# Minibinder replacements against a Clostridiales carrier domain

The target was a carrier domain-containing protein from a Clostridiales bacterium.

Target sequence: MTRRELMERICEITREATGAALSETESLKESGLDSLALVTVIAGIEERFGFFFRDDDLDPERLTTLEALAEITEKYI

Starting binder sequence: SPPSSLSVAEIRAALEDQQAALSERLRAIEERMERVKGDPASAKKRERYEKERRELQRQLRLTNFFLKILDAQ

Here is the predicted structure of the unmutated complex.
């Protein structure tokens, strides 16, 4: 799976879980993802791809953009 | 005008209560698993406990992540 394909899948997960439309150029917060929505998206990624994020990868200072979500997710798939 | 929603402090307190409850449930399931460890007759029971333990561990990690998000604000 390419980075672009993964980012598109994460966008799909996010729309299904929260209704938010993520942007490749804005932060997750700027795209309208609040705290609960971010947790919901993380859980959705885990369910879609069949893994659990390790605790040290669940860092809100790192998980700020769609590309950051994809980068961390790539470690597990 | 502010919405009638929980404050950050109230949300944090609820998450801390959830964290404690999940930790206690995790401890309880680990005790049950220890009681049946090595017993071939308990294979289905051990499988059920292991699934529950994994889900509790996941919920605890997500609860901890939510608390980290609130701390970052």
């Amino acid at each position: 799976m390419t980075r672009r394909e993964l980012m598109e899948r994460i966008c799909e997960i996010t729309r299904e879980a929260t209704g938010a439309a993520l942007s490749e150029t804005e932060s997750l917060k700027e795209s309208g993802l609040d705290s609960l929505a971010l947790v919901t998206v993380i859980a959705g990624i885990e369910e879609r791809f069949g893994f659990f994020f390790r605790d040290d990868d669940l860092d809100p200072e790192r998980l700020t953009t769609l590309e950051a979500l994809a980068e961390i997710t790539e470690k597990y798939i | 005008s502010p919405p009638s929603s929980l404050s950050v402090a109230e949300i944090r307190a609820a998450l801390e209560d959830q964290q404690a409850a999940l930790s206690e449930r995790l401890r309880a399931i680990e005790e049950r698993m220890e009681r049946v460890k090595g017993d071939p007759a308990s294979a289905k029971k051990r499988e059920r406990y292991e699934k529950e333990r994994r889900e509790l561990q996941r919920q605890l990690r997500l609860t901890n992540f939510f608390l980290k998000i609130l701390d970052a604000q």

No experimental measurements were used, and all structures and binding effects are computational predictions.

## 1. Positions 61, 62, 65 and 68

Lysine in place of binder Arg61, proline in place of Leu62, tyrosine in place of Phe65 and arginine in place of Lys68 were evaluated together, and the predicted effect on binding was strongly unfavorable. The mutant could not be placed reliably on the target. In the parent, Phe65 nestled among target Leu38, Val39, Ile42, Leu58, Asp59, Pro60 and Leu63. A hydroxyl may suit that largely nonpolar patch poorly, and proline may have disrupted the binder's second helix, which held all four positions.

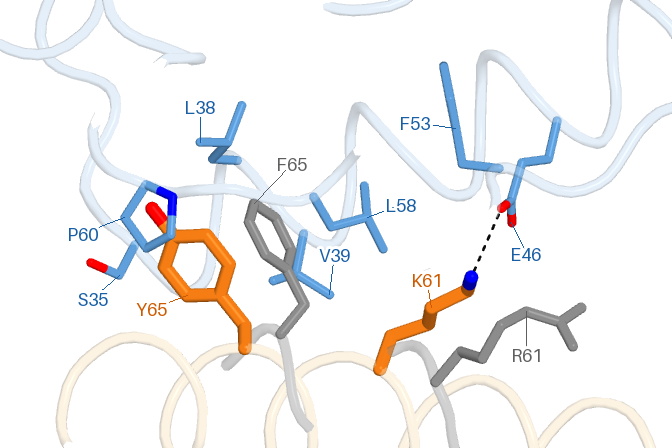
Tyrosine in place of Phe65 and lysine in place of Arg61 near target Val39, Phe53 and Leu58, with old side chains gray, new ones orange and target residues blue. In every panel, a dashed line is a polar contact in that particular model; the text goes by what most predictions agree on, which may be fewer bonds.

## 2. Positions 61 and 65

Carrying tyrosine in place of Arg61 and glutamine in place of Phe65, the binder was severely impaired in predicted binding relative to the parent. It adopted a different pose. Arg61 had lain against target Phe52 and hydrogen-bonded to the Phe53 backbone, whereas Tyr61 bonded to target Asp55. Gln65 retained only target Leu58, suggesting that a polar amide was a poor substitute for the ring.

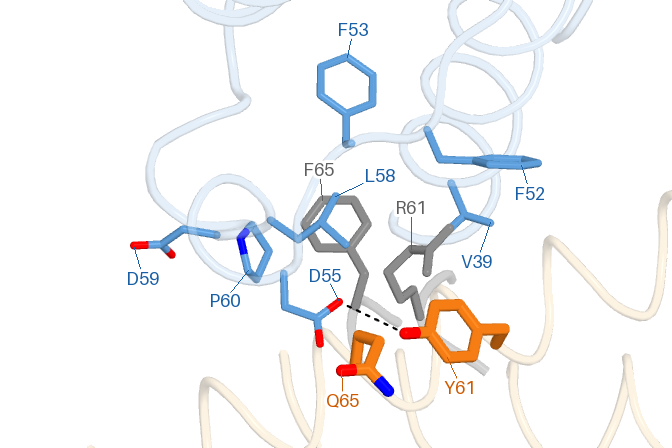
Glutamine in place of Phe65 and tyrosine in place of Arg61, with target Phe53, Asp55 and Leu58.

## 3. Positions 69 and 72

With leucine in place of both Ile69 and Ala72, the binder was predicted to attach more firmly. Leu69 kept isoleucine's contacts with target Ser35, Leu38 and Pro60. Ala72 had only grazed target Pro60, while the longer Leu72 rested against both Pro60 and Glu61. That added coverage, perhaps with leucine's greater preference for helices, may explain the gain, which came even though binder Lys68 lost its hydrogen bonds to the backbone of target Asp55 and Leu58. This mutant became the parent.

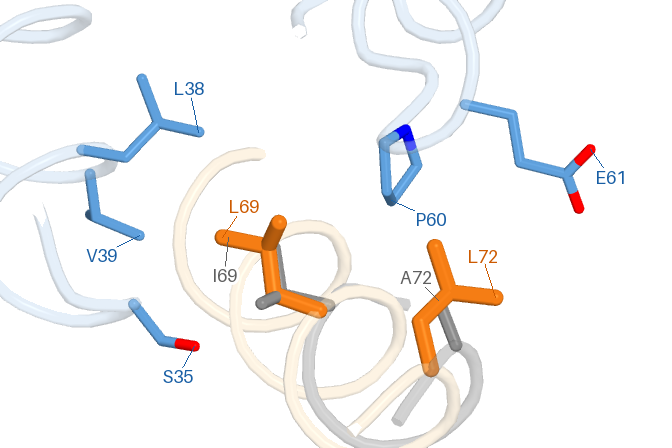
Leucine in place of Ile69 and Ala72, with target Ser35, Leu38, Pro60 and Glu61.

## 4. Positions 54, 61, 65 and 66

The mutant with leucine in place of Arg54, glutamate in place of Arg61, isoleucine in place of Phe65 and methionine in place of Phe66 was predicted to be a far worse binder than the parent. No dependable pose emerged. It gave up both interface rings, including Phe66, which had covered target Ser35, Leu36 and Val39. Glu61 may also have been repelled by target Asp55, a neighbor of the old arginine.

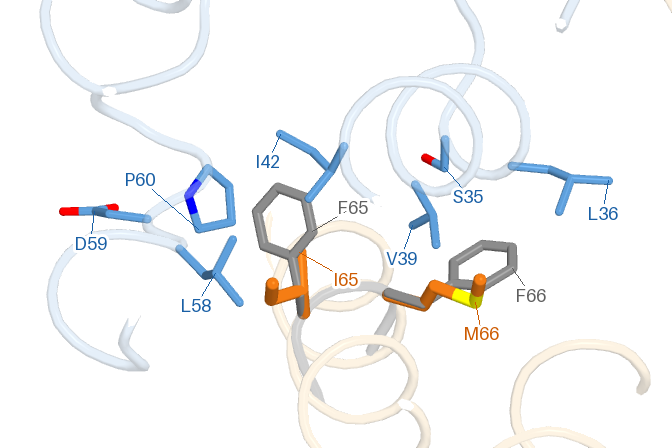
Isoleucine in place of Phe65 and methionine in place of Phe66, overlaid on the parent's pose near target Leu36, Val39 and Leu58.

## 5. Positions 58, 61, 66 and 72

For histidine in place of Arg58, tyrosine in place of Arg61, lysine in place of Phe66 and arginine in place of Leu72, the predicted change in binding was a large decrease. The complex's arrangement was uncertain. Arg58 had formed salt bridges with target Glu46 and Glu47 and a hydrogen bond to the Ala43 backbone. The shorter, mostly neutral histidine probably could not reproduce these, while Lys66 put a charge where a ring had met nonpolar surface.

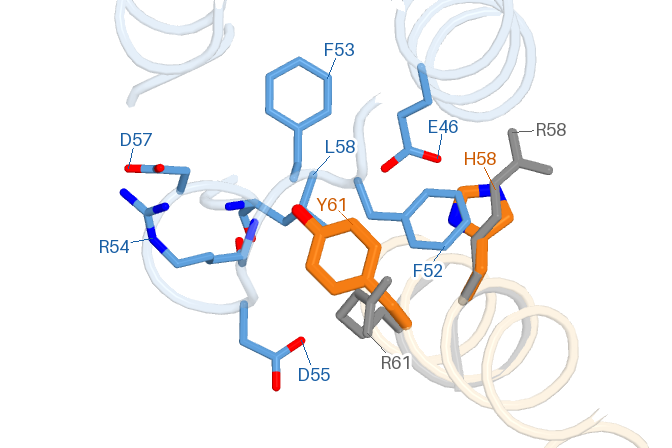
Histidine in place of Arg58 and tyrosine in place of Arg61, overlaid on the parent's pose near target Glu46, Phe52 and Asp55.

## 6. Positions 58, 61, 66 and 69

Glutamine in place of Arg58, valine in place of Arg61, leucine in place of Phe66 and valine in place of Leu69 were assessed together, and the computed verdict was strongly unfavorable. Gln58 hydrogen-bonded to target Glu46 but could not form salt bridges, and Val61 lost the bond to the target's Phe53 backbone. Leu66 reached only target Val39, and Val69 no longer met target Leu38. New polar links from binder Asn64 and Lys68 to target Asp55 apparently did not compensate.

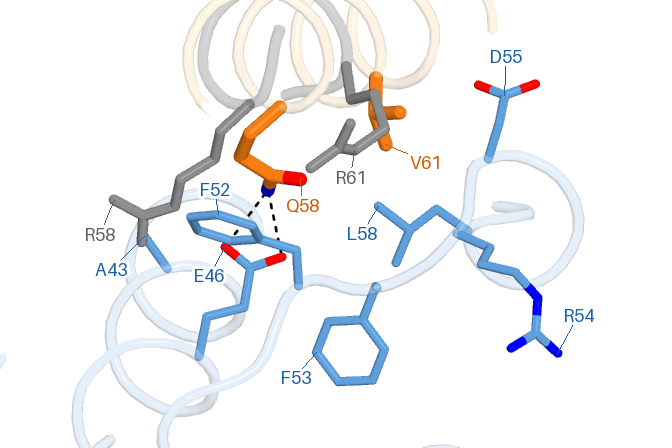
Glutamine in place of Arg58 and valine in place of Arg61, with target Glu46, Phe52, Phe53 and Asp55.

## 7. Positions 62 and 65

Carrying isoleucine in place of Leu62 and tyrosine in place of Phe65, the binder was greatly weakened in predicted binding. Ile62 sat closer to target Val39, Ile42 and Ala43 than leucine had. Tyr65, however, left most of the nonpolar patch and hydrogen-bonded to the target's Asp55 backbone. The pose shifted, and binder Arg58 and Arg61 lost their bonds to the target backbone, which probably outweighed the new contacts.

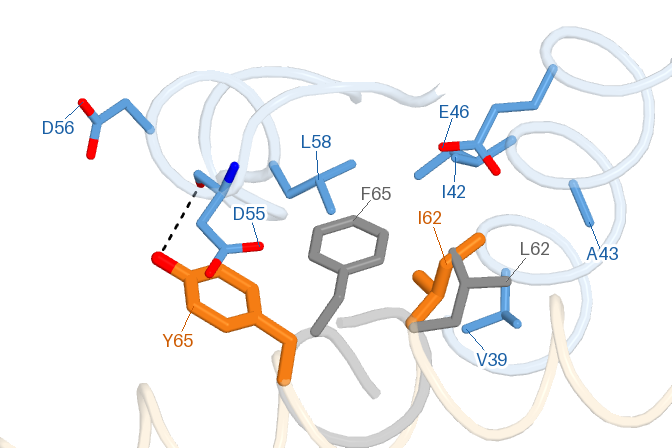
Tyrosine in place of Phe65 and isoleucine in place of Leu62, with target Val39, Ile42, Asp55 and Leu58.

## 8. Positions 62, 66, 69 and 72

With valine in place of Leu62, methionine in place of Phe66, isoleucine in place of Leu69 and alanine in place of Leu72, the binder was expected to attach much less firmly. Its position on the target was unresolved. The last two replacements undid the gain of mutant 3, while the others likely thinned the cover over target Leu36 and Val39.

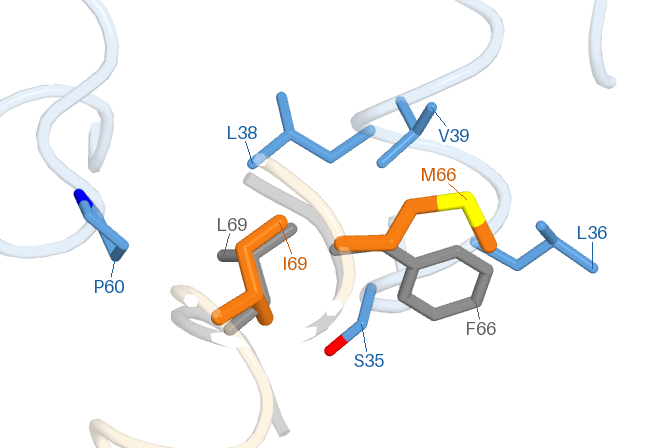
Isoleucine in place of Leu69 and methionine in place of Phe66, with target Ser35, Leu36, Val39 and Pro60.

## 9. Positions 61, 62, 66 and 68

The mutant with leucine in place of Arg61, tryptophan in place of Leu62, tyrosine in place of Phe66 and arginine in place of Lys68 was modelled as a much poorer binder than the parent. It had no trustworthy pose. Leucine's side chain could not hydrogen-bond to target Phe53, and tryptophan may have been too bulky where Leu62 had skimmed target Val39, Ile42, Ala43 and Glu46.

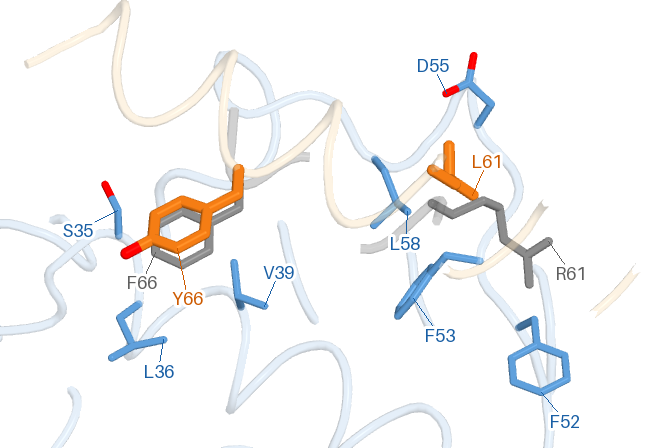
Tyrosine in place of Phe66 and leucine in place of Arg61, with target Ser35, Leu36, Phe52 and Phe53.

## 10. Positions 58, 66, 69 and 72

For isoleucine in place of Arg58, methionine in place of Phe66 and lysine in place of both Leu69 and Leu72, predicted binding fell sharply. The binder sat differently, with Ile58 against target Val39, Ile42 and Ala43, and Met66 moved to target Pro60. Lys69 formed a salt bridge with target Glu61, and Lys72 found no lasting partner. That bridge seemed a poor trade for the arginine's salt bridges and the leucines' nonpolar contacts.

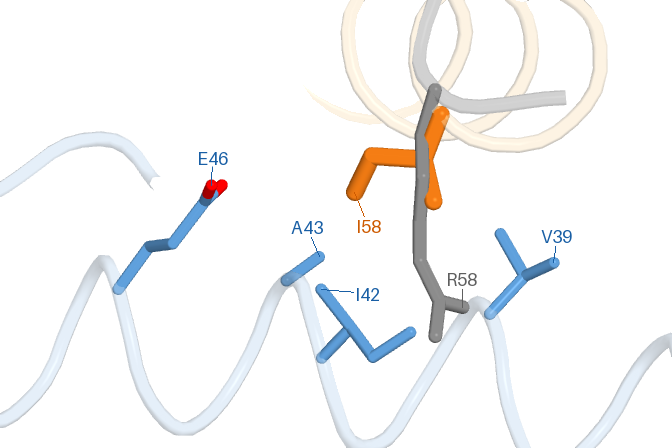
Isoleucine in place of Arg58, with the parent overlaid on the mutant's pose near target Val39, Ile42, Ala43 and Glu46.

## 11. Positions 1 and 39

Asparagine in place of Ser1 and proline in place of Asp39 were evaluated, and the predicted effect was about neutral. Both positions lay in binder loops and made no sustained contact with the target before or after, which probably explains the tolerance. Neither replacement was carried forward.

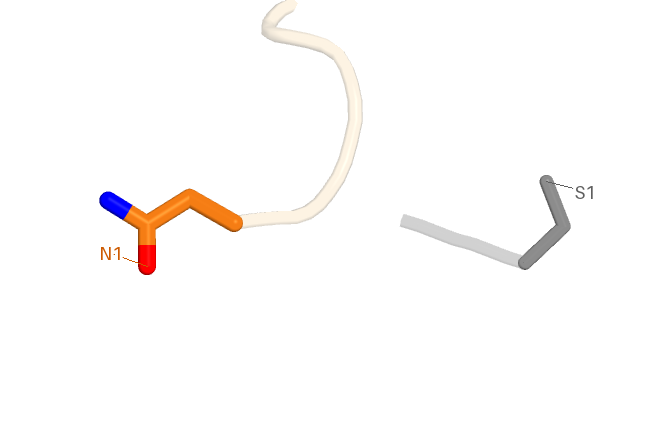
Asparagine in place of Ser1, with the parent overlaid on the mutant's pose and no target residue near enough to draw.

## 12. Positions 54, 58, 65 and 70

Carrying glutamine in place of Arg54, asparagine in place of Arg58, glutamate in place of Phe65 and serine in place of Leu70, the binder was badly impaired in predicted binding. No convincing complex was obtained. Arg54 and Leu70 had only brushed the target, so the likelier causes were the loss of Arg58's salt bridges and an acid facing the target's nonpolar patch beside Asp59.

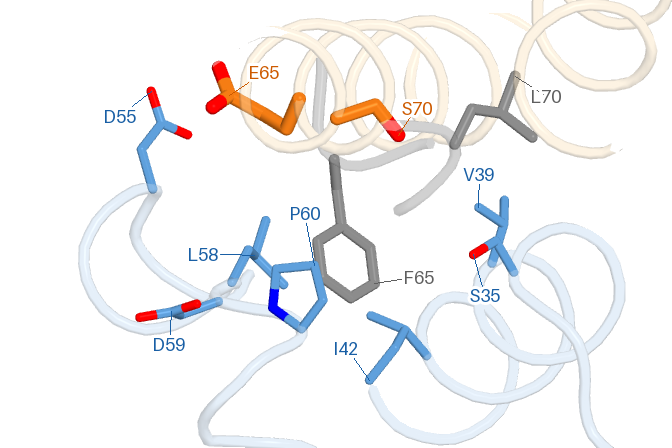
Glutamate in place of Phe65 and serine in place of Leu70, with target Ser35, Val39, Leu58 and Asp59.

## 13. Positions 65, 66, 69 and 70

With tyrosine in place of Phe65, leucine in place of Phe66, serine in place of Leu69 and alanine in place of Leu70, the binder was predicted to hold far less firmly. Tyr65 stayed on most of the patch, and Leu66 kept the ring's partners. Ser69 hydrogen-bonded to target Ser35 but abandoned Leu38 and Pro60, and Ala70 was out of contact. Binder Leu72 also left target Pro60, and Arg58 lost target Glu47. These losses apparently outweighed new backbone bonds from binder Lys68 and Asp71.

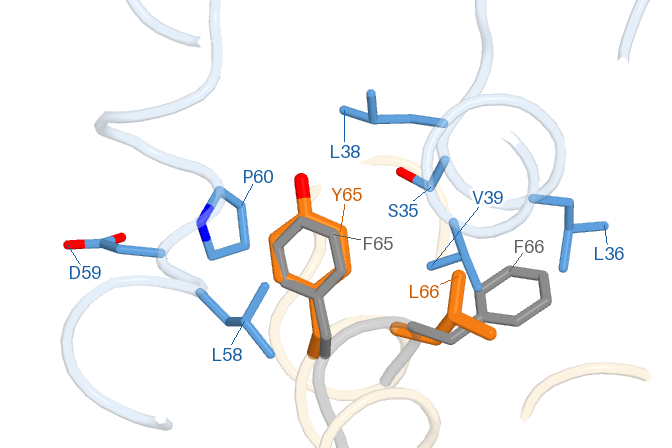
Tyrosine in place of Phe65 and leucine in place of Phe66, with target Leu36, Val39, Leu58 and Pro60.

## 14. Positions 58, 61, 66 and 69

The mutant with tyrosine in place of Arg58, serine in place of Arg61, methionine in place of Phe66 and arginine in place of Leu69 was predicted to bind far worse than the parent. Its pose was unreliable. It removed positive charge from beside target Glu46, Glu47 and Asp55 and added it where leucine had met target Leu38 and Pro60, plausibly a mismatch at both sites.

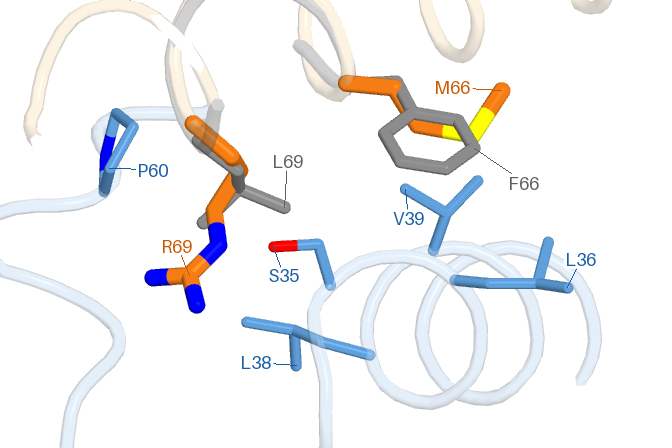
Arginine in place of Leu69 and methionine in place of Phe66, overlaid on the parent's pose near target Leu36, Leu38 and Pro60.

## 15. Positions 58, 61, 66 and 72

For isoleucine in place of Arg58, glutamate in place of Arg61, leucine in place of Phe66 and isoleucine in place of Leu72, the computed change was a steep drop in binding. The binder could not be positioned with confidence. Neither Ile58 nor Glu61 could offer the positive charge that had probably complemented target Glu46, Glu47 and Asp55.

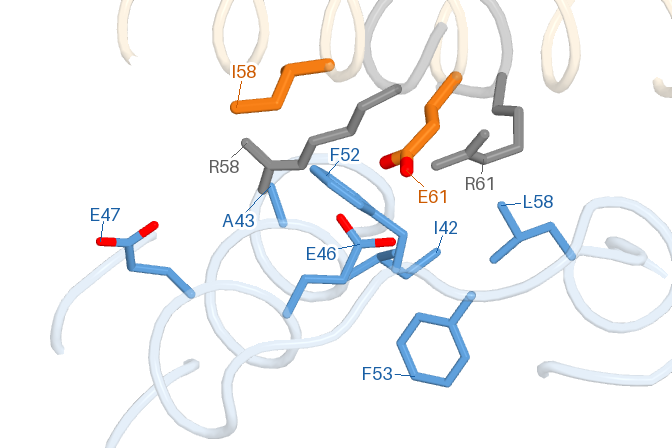
Glutamate in place of Arg61 and isoleucine in place of Arg58, with target Glu46, Glu47, Phe52 and Phe53.

## 16. Positions 61, 62, 65 and 70

Glutamate in place of Arg61, histidine in place of Leu62, tyrosine in place of Phe65 and valine in place of Leu70 were tested together, and the prediction was strongly unfavorable. No credible pose was available to explain it. Charge reversal near target Asp55 and added polarity near target Val39 and Leu58 were both possible causes.

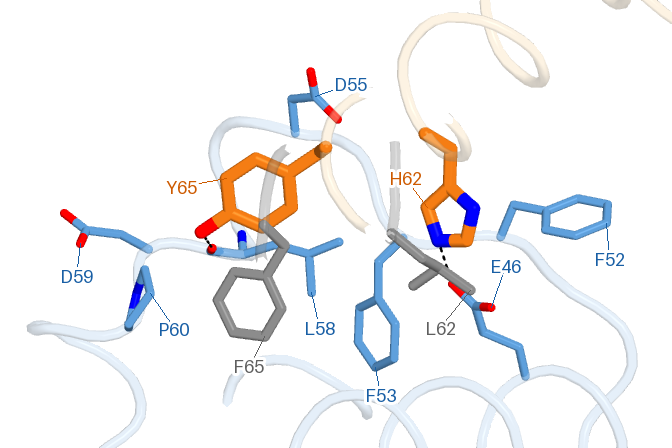
Tyrosine in place of Phe65 and histidine in place of Leu62, with target Glu46, Asp55, Leu58 and Pro60.

## 17. Positions 40, 54, 55 and 66

Carrying glycine in place of Pro40, alanine in place of Arg54, arginine in place of Glu55 and histidine in place of Phe66, the binder was improved in predicted binding over the parent. His66 kept the old ring's contacts with target Ser35, Leu36 and Val39 and added a hydrogen bond to Ser35. Gly40, Ala54 and Arg55 made no persistent target contact, and the lost Arg54 had only grazed target Phe52. Histidine was the most visible explanation, but no mutant isolated it. All four replacements were kept.

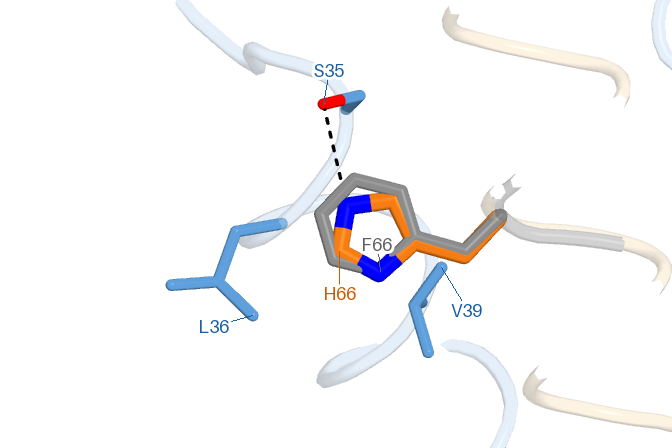
Histidine in place of Phe66, with target Ser35, Leu36 and Val39.

## The resulting design

Mutant 17 was the best overall, with a confidently modelled interface and better predicted binding than the start. It carried Gly40, Ala54, Arg55, His66, Leu69 and Leu72.

Final binder sequence: SPPSSLSVAEIRAALEDQQAALSERLRAIEERMERVKGDGASAKKRERYEKERARLQRQLRLTNFHLKLLDLQ

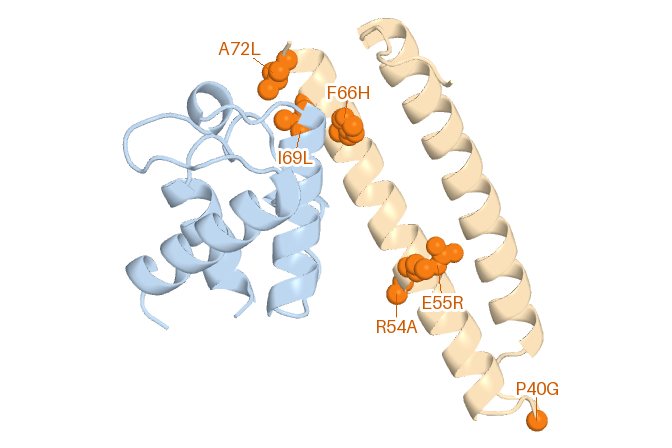
The final complex, with the target pale blue, the binder pale orange and side chains that differ from the start as orange spheres.

## What the predictions favored

The interface rested on the binder's second helix. The predictions favored arginine at binder position 58, for target Glu46, Glu47 and the Ala43 backbone, and at 61, for the target's Phe53 backbone and Asp55. They favored phenylalanine at 65, against target Leu38, Val39, Ile42, Leu58, Pro60 and Leu63. Every mutant that altered one of these three fared far worse, although each carried other replacements too.

At binder position 66, the better designs had a ring over target Ser35, Leu36 and Val39, with histidine also able to bond to Ser35. Leucines at 69 and 72 were favored as a pair around target Pro60, while the backbone bonds made by binder Lys68 appeared dispensable.

With the same caution about combined replacements, the predictions argued against acids at binder positions 61 or 65, even an added hydroxyl at 65, replacing Leu62, and small or charged side chains at 69 and 72. New polar bonds accompanied a predicted gain only when the existing nonpolar contacts and both interface arginines were preserved.